The starting design is a 69-residue helical minibinder that lies across a helical surface of RNA polymerase subunit sigma-70 from Eubacteriales.

Target sequence: MDKKLVLQAKKHDKEAFVKLVENYQVSMYKTAIAILQNDEDAADAIQETILICWEKIGSLRNAKFFKTWMTRILIHRCYAIYNENKRTVAADNFPDVMDCSDKYGEIEWQEMLGFLNEKQRIVVELYYGQQFKVREIAGALQIGQSAVKSRLQSARKTLEQFYEIGKEASPDSDGRL

Starting binder: MPSFLLSSEFLLFLVAIAIYAQAERRGDPEAARDALPTLRAQPPDYAEVRRLARRNSTIRRILREARRR

Folding the sequences together gives this model.
């Protein structure tokens, strides 16, 4: 029950905050890897996000927006690292894959994301992987909704080059949350 | 355990760092003292603590100060 944990964490309950973060660790990792494609950099972004979230959770006005609020902070930290790295690191092109115990397509998902550039990866991950609405993605990335839609469309075309037409890249799911 | 999954102990350690830093900024020494036992304990994941400290000079200072014994 996230709302209860969020309200407790806003009152500086350390155990509630830790449990809340534990509930989102996989989501944070997938988001960070979509931008950074590097486990060490993703861990750095996630750890810094946790520090910032503890400091600022008291300012979160509505507990139901915790996931979107945290994800926006995480994206900012990821891009800070991404832009710092842009000059010298090719990002290795291989994000580390999650343990095979989460094998309901996670390996295929990460391989698919590997064909996309960073701008495409993050919108695909948030929209299809985490069911964010276009408006929420636009807010988190600080871009227009039309740009989000354009990047999703561009990603679909890129993926059609590597996969069958019209099945995997179809944006037919209605993202919630 | 995959490296991206942080233990509850390590998460509490991160919270202690955040509390200490916040207390310093607000000039609240009692709040800073509340974090010291956790910061002085053996870190649950030494490699992760070293990586965090590498990127952040404030965190390096906090850890050094907490362990100046």
């Amino acid at each position: 029950m996230d709302k209860k944990l969020v309200l407790q964490a806003k009152k500086h309950d350390k155990e509630a905050f830790v449990k809340l973060v534990e509930n989102y660790q996989v989501s944070m990792y997938k988001t960070a890897i979509a931008i950074l494609q590097n486990d060490e950099d993703a861990a750095d972004a996630i750890q810094e996000t946790i520090l910032i979230c503890w400091e600022k959770i008291g300012s979160l006005r509505n507990a139901k927006f915790f996931k979107t609020w945290m994800t926006r902070i995480l994206i900012h930290r990821c891009y800070a690292i991404y832009n710092e790295n842009k000059r010298t690191v090719a990002a290795d092109n291989f994000p580390d894959v999650m343990d095979c115990s989460d094998k309901y397509g996670e390996i295929e998902w990460q391989e698919m994301l590997g064909f996309l550039n960073e701008k495409q990866r993050i919108v695909v991950e948030l929209y299809y992987g985490q069911q964010f609405k276009v408006r929420e993605i636009a807010g988190a990335l600080q871009i227009g909704q039309s740009a989000v839609k354009s990047r999703l469309q561009s990603a679909r075309k890129t993926l059609e080059q590597f996969y069958e037409i019209g099945k995997e890249a179809s944006p037919d799911s209605d993202g919630r949350l | 355990m995959p490296s991206f999954l942080l233990s509850s102990e390590f998460l509490l350690f991160l919270v202690a760092i955040a509390i200490y830093a916040q207390a310093e900024r607000r000039g609240d020494p009692e709040a800073a003292r509340d974090a010291l036992p956790t910061l002085r304990a053996q870190p649950p994941d030494y490699a992760e603590v070293r990586r965090l400290a590498r990127r952040n000079s404030t965190i390096r200072r906090i850890l050094r100060e907490a362990r100046r014994r």

Binder helix 1 supplies the hydrophobic core: L11, L12, L14, V15, I17, A18 and I19 cover a target patch that includes V18, V21, I50, L51 and W54. The binder's N-terminal loop reaches target Q25 and Y29, while R51 and R55 on helix 3 pair with target D44. Every structure and effect here comes from a prediction model and its assessment of the interface, with nothing measured in a lab.

We begin with L14F in helix 1, which is predicted to be harmful. Phenylalanine meets target Q47, I50 and L51 just as leucine does, but binder F10 and I17 lose their contacts. The ring probably props its neighbours away from the surface.

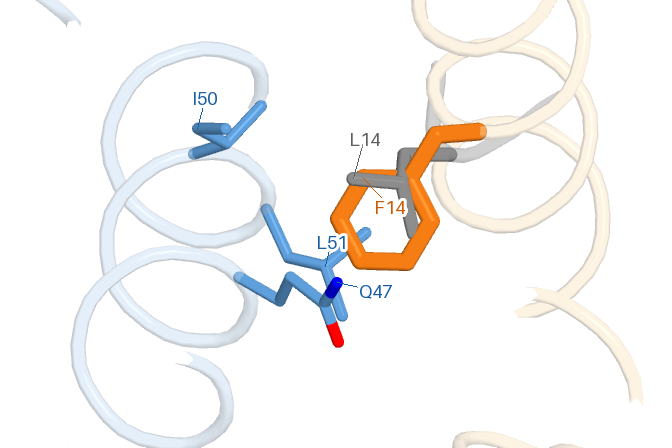
L14F beside target Q47, I50 and L51, with the old side chain gray, the new one orange and the target residues blue. These views use one predicted model apiece and draw its polar contacts as dashes; the description keeps to bonds found in a majority of the models.

L52Y, in helix 3, is predicted to be harmless but brings no gain. Either side chain rests against target Q47, and binder E48 loses its hydrogen bond to that residue at no apparent cost. The starting design remains the running best.

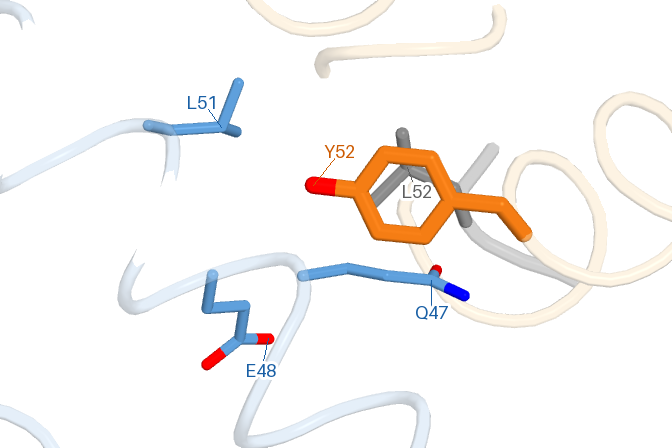
L52Y beside target Q47, E48 and L51.

Together, L5T, V15M and E48Y are predicted to be harmful. Threonine scarcely reaches target Q25, and tyrosine gives up the hydrogen bond to target Q47. Methionine keeps valine's partners, yet binder I17 and A18 leave target L51, perhaps because of the added bulk.

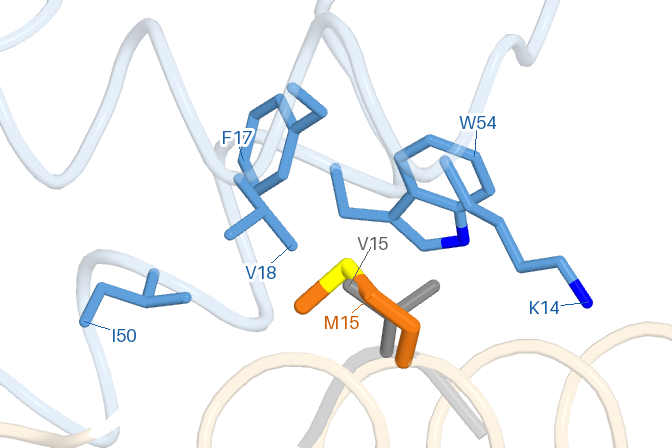
V15M among target K14, F17 and W54.

The variant with L6T, L12V and L52S is predicted to be very harmful. The loop loses its backbone hydrogen bond to target Q25, and valine falls short of target K14. Although serine hydrogen-bonds to target Q47, the whole binder shifts, suggesting that one or more of these leucines help seat it.

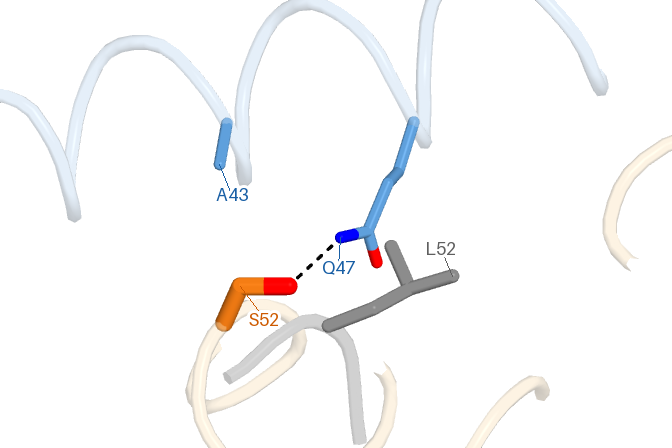
L52S near target A43 and Q47, with the old binder laid onto the new pose.

E48K, in binder helix 3, is predicted to be helpful and becomes the running best. Contacts do not explain this, since glutamate hydrogen-bonds to target Q47 and lysine only grazes it. A positive charge may better suit the acidic stretch around target D44.

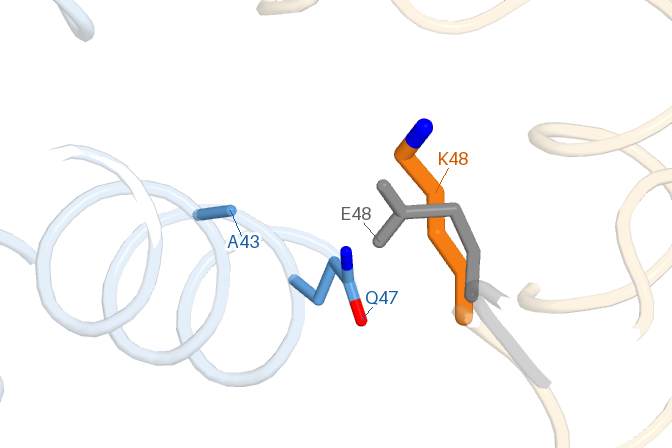
E48K near target A43 and Q47.

The loop mutation F4W is predicted to be harmless, leaving the running best unchanged. Phenylalanine lies against target Y29, and the larger tryptophan also covers Q25 and V26. More contact does not automatically make a better design.

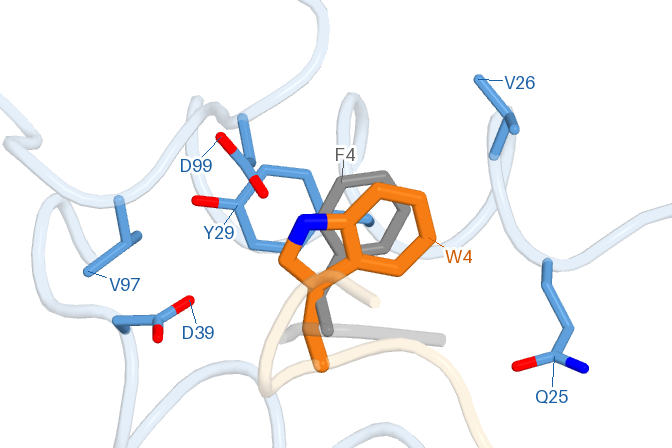
F4W beside target Q25, V26 and Y29.

Combining F4W with A21R and R55Q is predicted to be helpful, and all three are carried forward. Where alanine had no lasting contact, binder R21 leans on target L51 and forms a salt bridge with target E55, which binder Q22 now also engages. Tryptophan spreads as before, while Q55 surrenders salt bridges to target D44 and E48. The new arginine is a plausible contributor, but no variant isolates it.

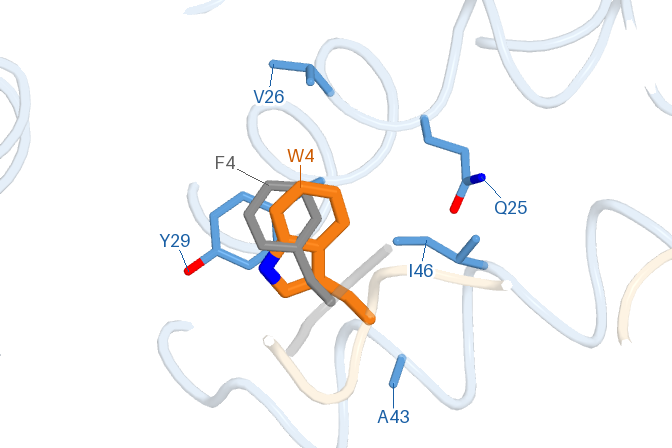
F4W among target Q25, V26, Y29, A43 and I46.

On its own, L6Q is predicted to be harmful. The backbone hydrogen bond to target Q25 survives, but binder W4 trades target Q25 and V26 for I46, and binder L11 loses target I50. The loop seems to settle less favorably.

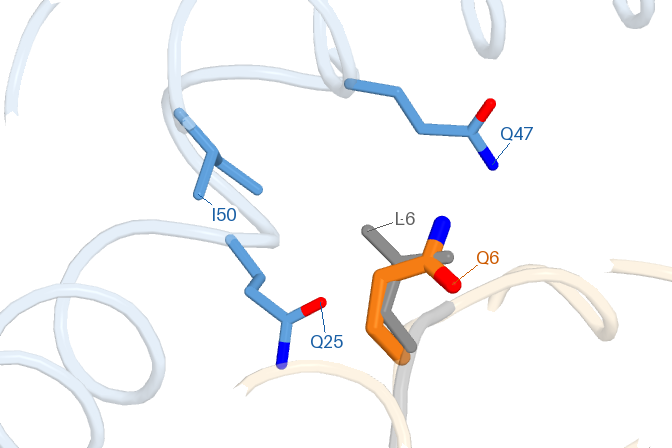
L6Q near target Q25, Q47 and I50.

S8N, V15W and D34E are jointly predicted to be strongly harmful. Asparagine preserves the hydrogen bond to target E22, but the helix 2 mutation D34E breaks a salt bridge to target K14. Tryptophan meets target K14, F17 and W54 as valine does, and may crowd the core, since binder L11 and L14 both lose contacts.

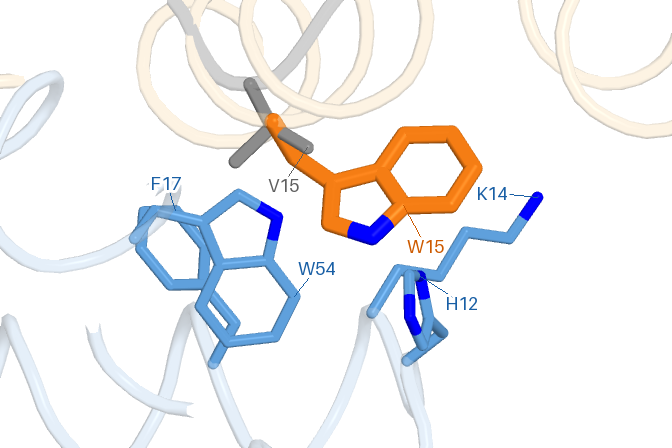
V15W among target H12, K14, F17 and W54.

With S8R and L12F alongside L6Q, the result is predicted to be helpful, and this variant becomes the running best. Arginine replaces serine's hydrogen bond to target E22 with salt bridges to E15 and E22, and phenylalanine extends its coverage to target E15. Glutamine now also hydrogen-bonds to target Q47. A mutation that hurts alone can thus belong to a favorable set, whether its partners alter its role or simply outweigh it.

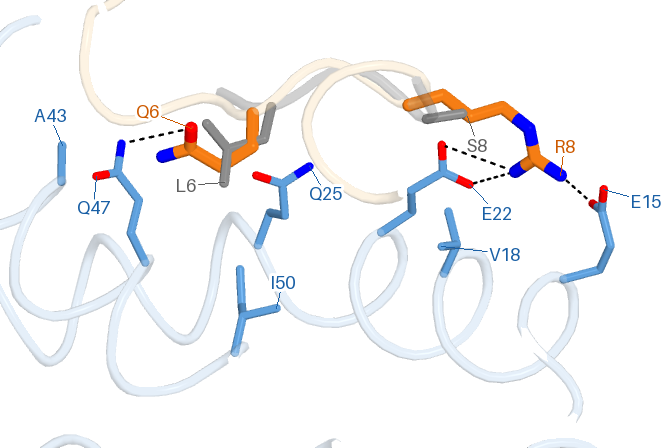
L6Q and S8R with target E15, E22, Q25 and Q47.

The set L5G, Q6I and F10E is predicted to be very harmful. Glycine leaves little to touch target Q25, and binder positions 6, 10 and 14 all lose target Q47. Stripping the cover from these target glutamines is a likely cause.

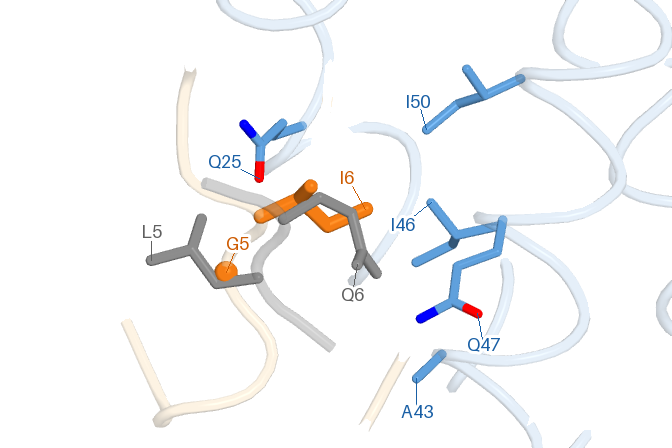
Q6I and L5G near target Q25, I46 and Q47.

In helix 1, I19N is predicted to be harmful. Isoleucine lies against target K14 and W54, whereas asparagine keeps only W54, adding a hydrogen bond to it. Binder D34 also loses its salt bridge to target K14, and the new bond apparently cannot repay these losses.

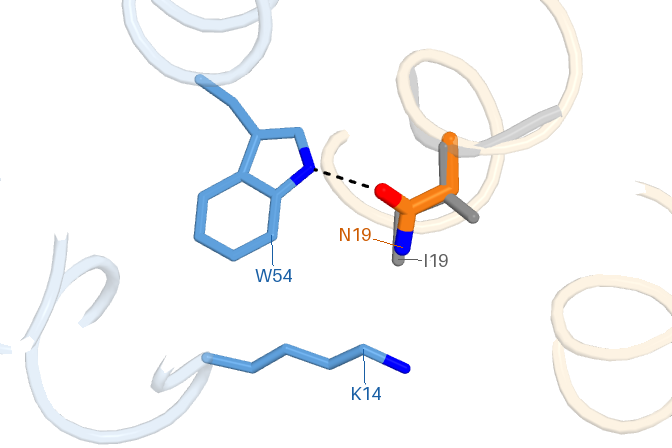
I19N beside target K14 and W54.

A16E, in the same helix, is predicted to be severely harmful. Alanine has no regular partner, and glutamate gains a salt bridge to target K14. However, binder D34 loses that same lysine, and binder Q6 lets go of target Q47. The added acid may merely compete with D34 while bringing negative charge toward a largely acidic surface.

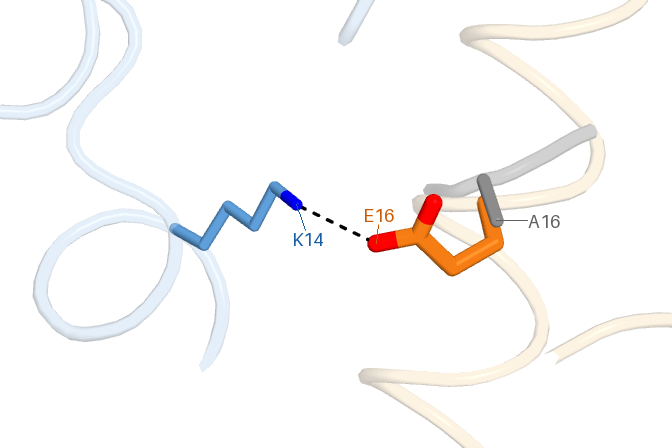
A16E beside target K14.

A variant carrying A18M, R26L and Q55R is predicted to be harmful. Arginine restores salt bridges to target D44 and E48, and position 26 stays out of contact. Methionine adds target E55 to alanine's partners, but binder L11, L14 and I17 each lose contact somewhere, again suggesting too much bulk under helix 1.

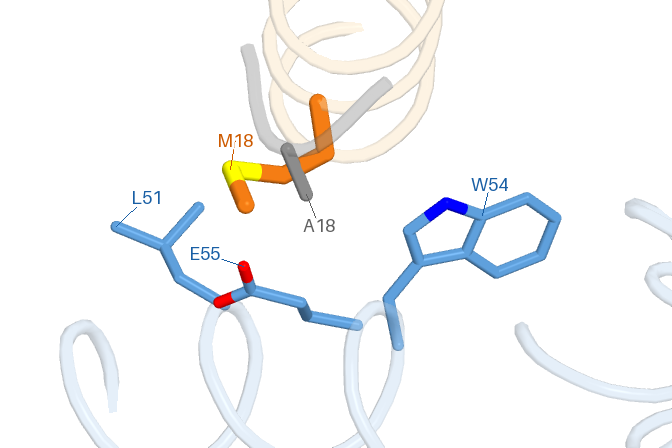
A18M beside target L51, W54 and E55.

The single mutation R51N is predicted to be very harmful. From helix 3, arginine forms salt bridges with target E40 and D44, and the short, neutral asparagine holds neither. Binder Q6 also loses contacts with target Q25 and Q47, so this charge pairing may steady the loop as well.

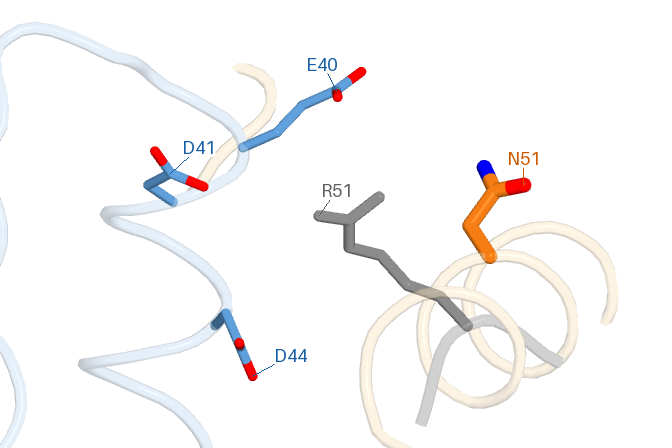
R51N near target E40, D41 and D44.

Back in the core, L14Y is predicted to be strongly harmful. Tyrosine keeps leucine's partners and adds a hydrogen bond to the backbone of target Q47. Yet binder F10 and I17 disengage, as with phenylalanine, and binder R21 loses a salt bridge to target E48. Both rings appear too large for this site.

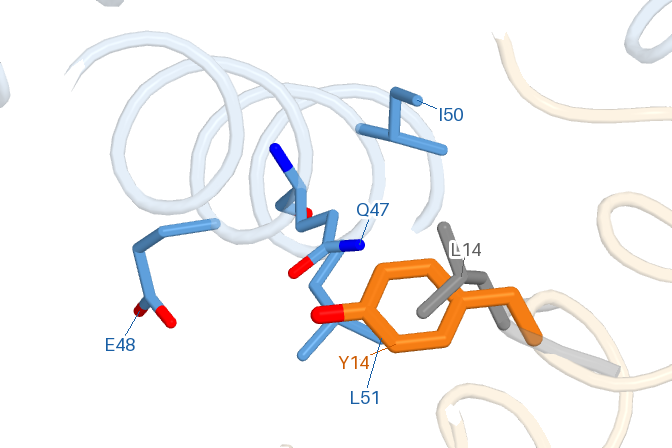
L14Y among target Q47, E48, I50 and L51.

Taken together, F10M, R21K and R25V are predicted to be harmful. Methionine only brushes target Q47. Lysine retains the salt bridge to target E55 but lacks arginine's contacts with target E48 and L51, and valine cannot pair with E55 at all. Any of these losses could contribute.

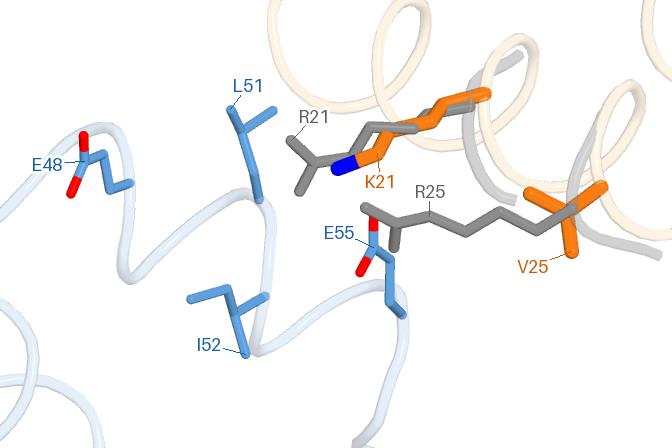
R21K and R25V near target E48, L51 and E55.

L5E with D34R and L52F is predicted to be harmful. Phenylalanine keeps target Q47 and adds L51, but glutamate nearly leaves target Q25, and reversing the charge at position 34 removes the salt bridge to target K14. The losses presumably outweigh the extra packing.

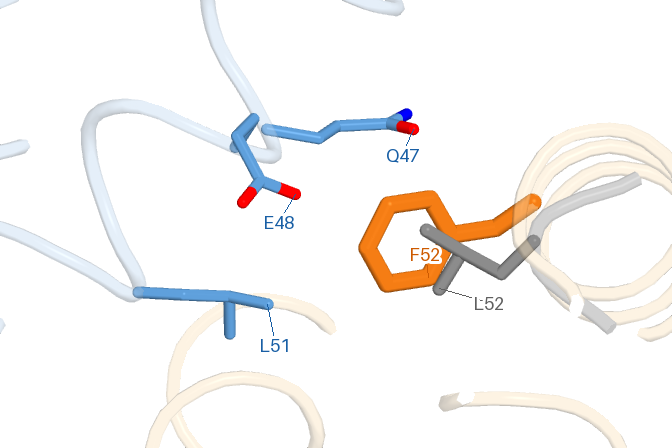
L52F beside target Q47, E48 and L51.

The best design overall carries F4W, L6Q, S8R, L12F, A21R, E48K and R55Q. It is predicted to be far better than the start, and its interface is modelled with confidence.

Final binder: MPSWLQSREFLFFLVAIAIYRQAERRGDPEAARDALPTLRAQPPDYAKVRRLARQNSTIRRILREARRR

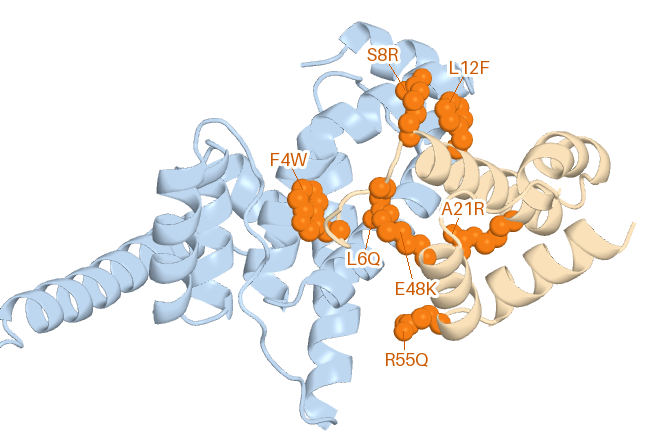
The final complex, with the target pale blue, the binder pale orange and side chains that differ from the start as orange spheres.

For this target, the predictions favor a closely fitted hydrophobic helix. Binder L11, F12, L14, V15, I17, A18 and I19 cover the target patch running from V18 to W54. Position 14 does better with leucine than with either ring tried, and position 19 with isoleucine than with asparagine. Small side chains also seem safer at 15 and 18, although larger ones appear only in combinations. Binder W4, L5, Q6 and F10 extend the interface over target Y29, Q25 and Q47, with glutamine favored only in the company of R8 and F12.

Around this core, the predictions favor complementary charges: binder R8 for target E15 and E22, binder R21 and R25 for target E55, and binder D34 for target K14. The clearest single-mutation evidence supports keeping binder R51 against target E40 and D44, and choosing lysine over glutamate at binder position 48. The predictions argue against glutamate at position 16 and, more broadly, against buying a new polar contact at the expense of the core's fit.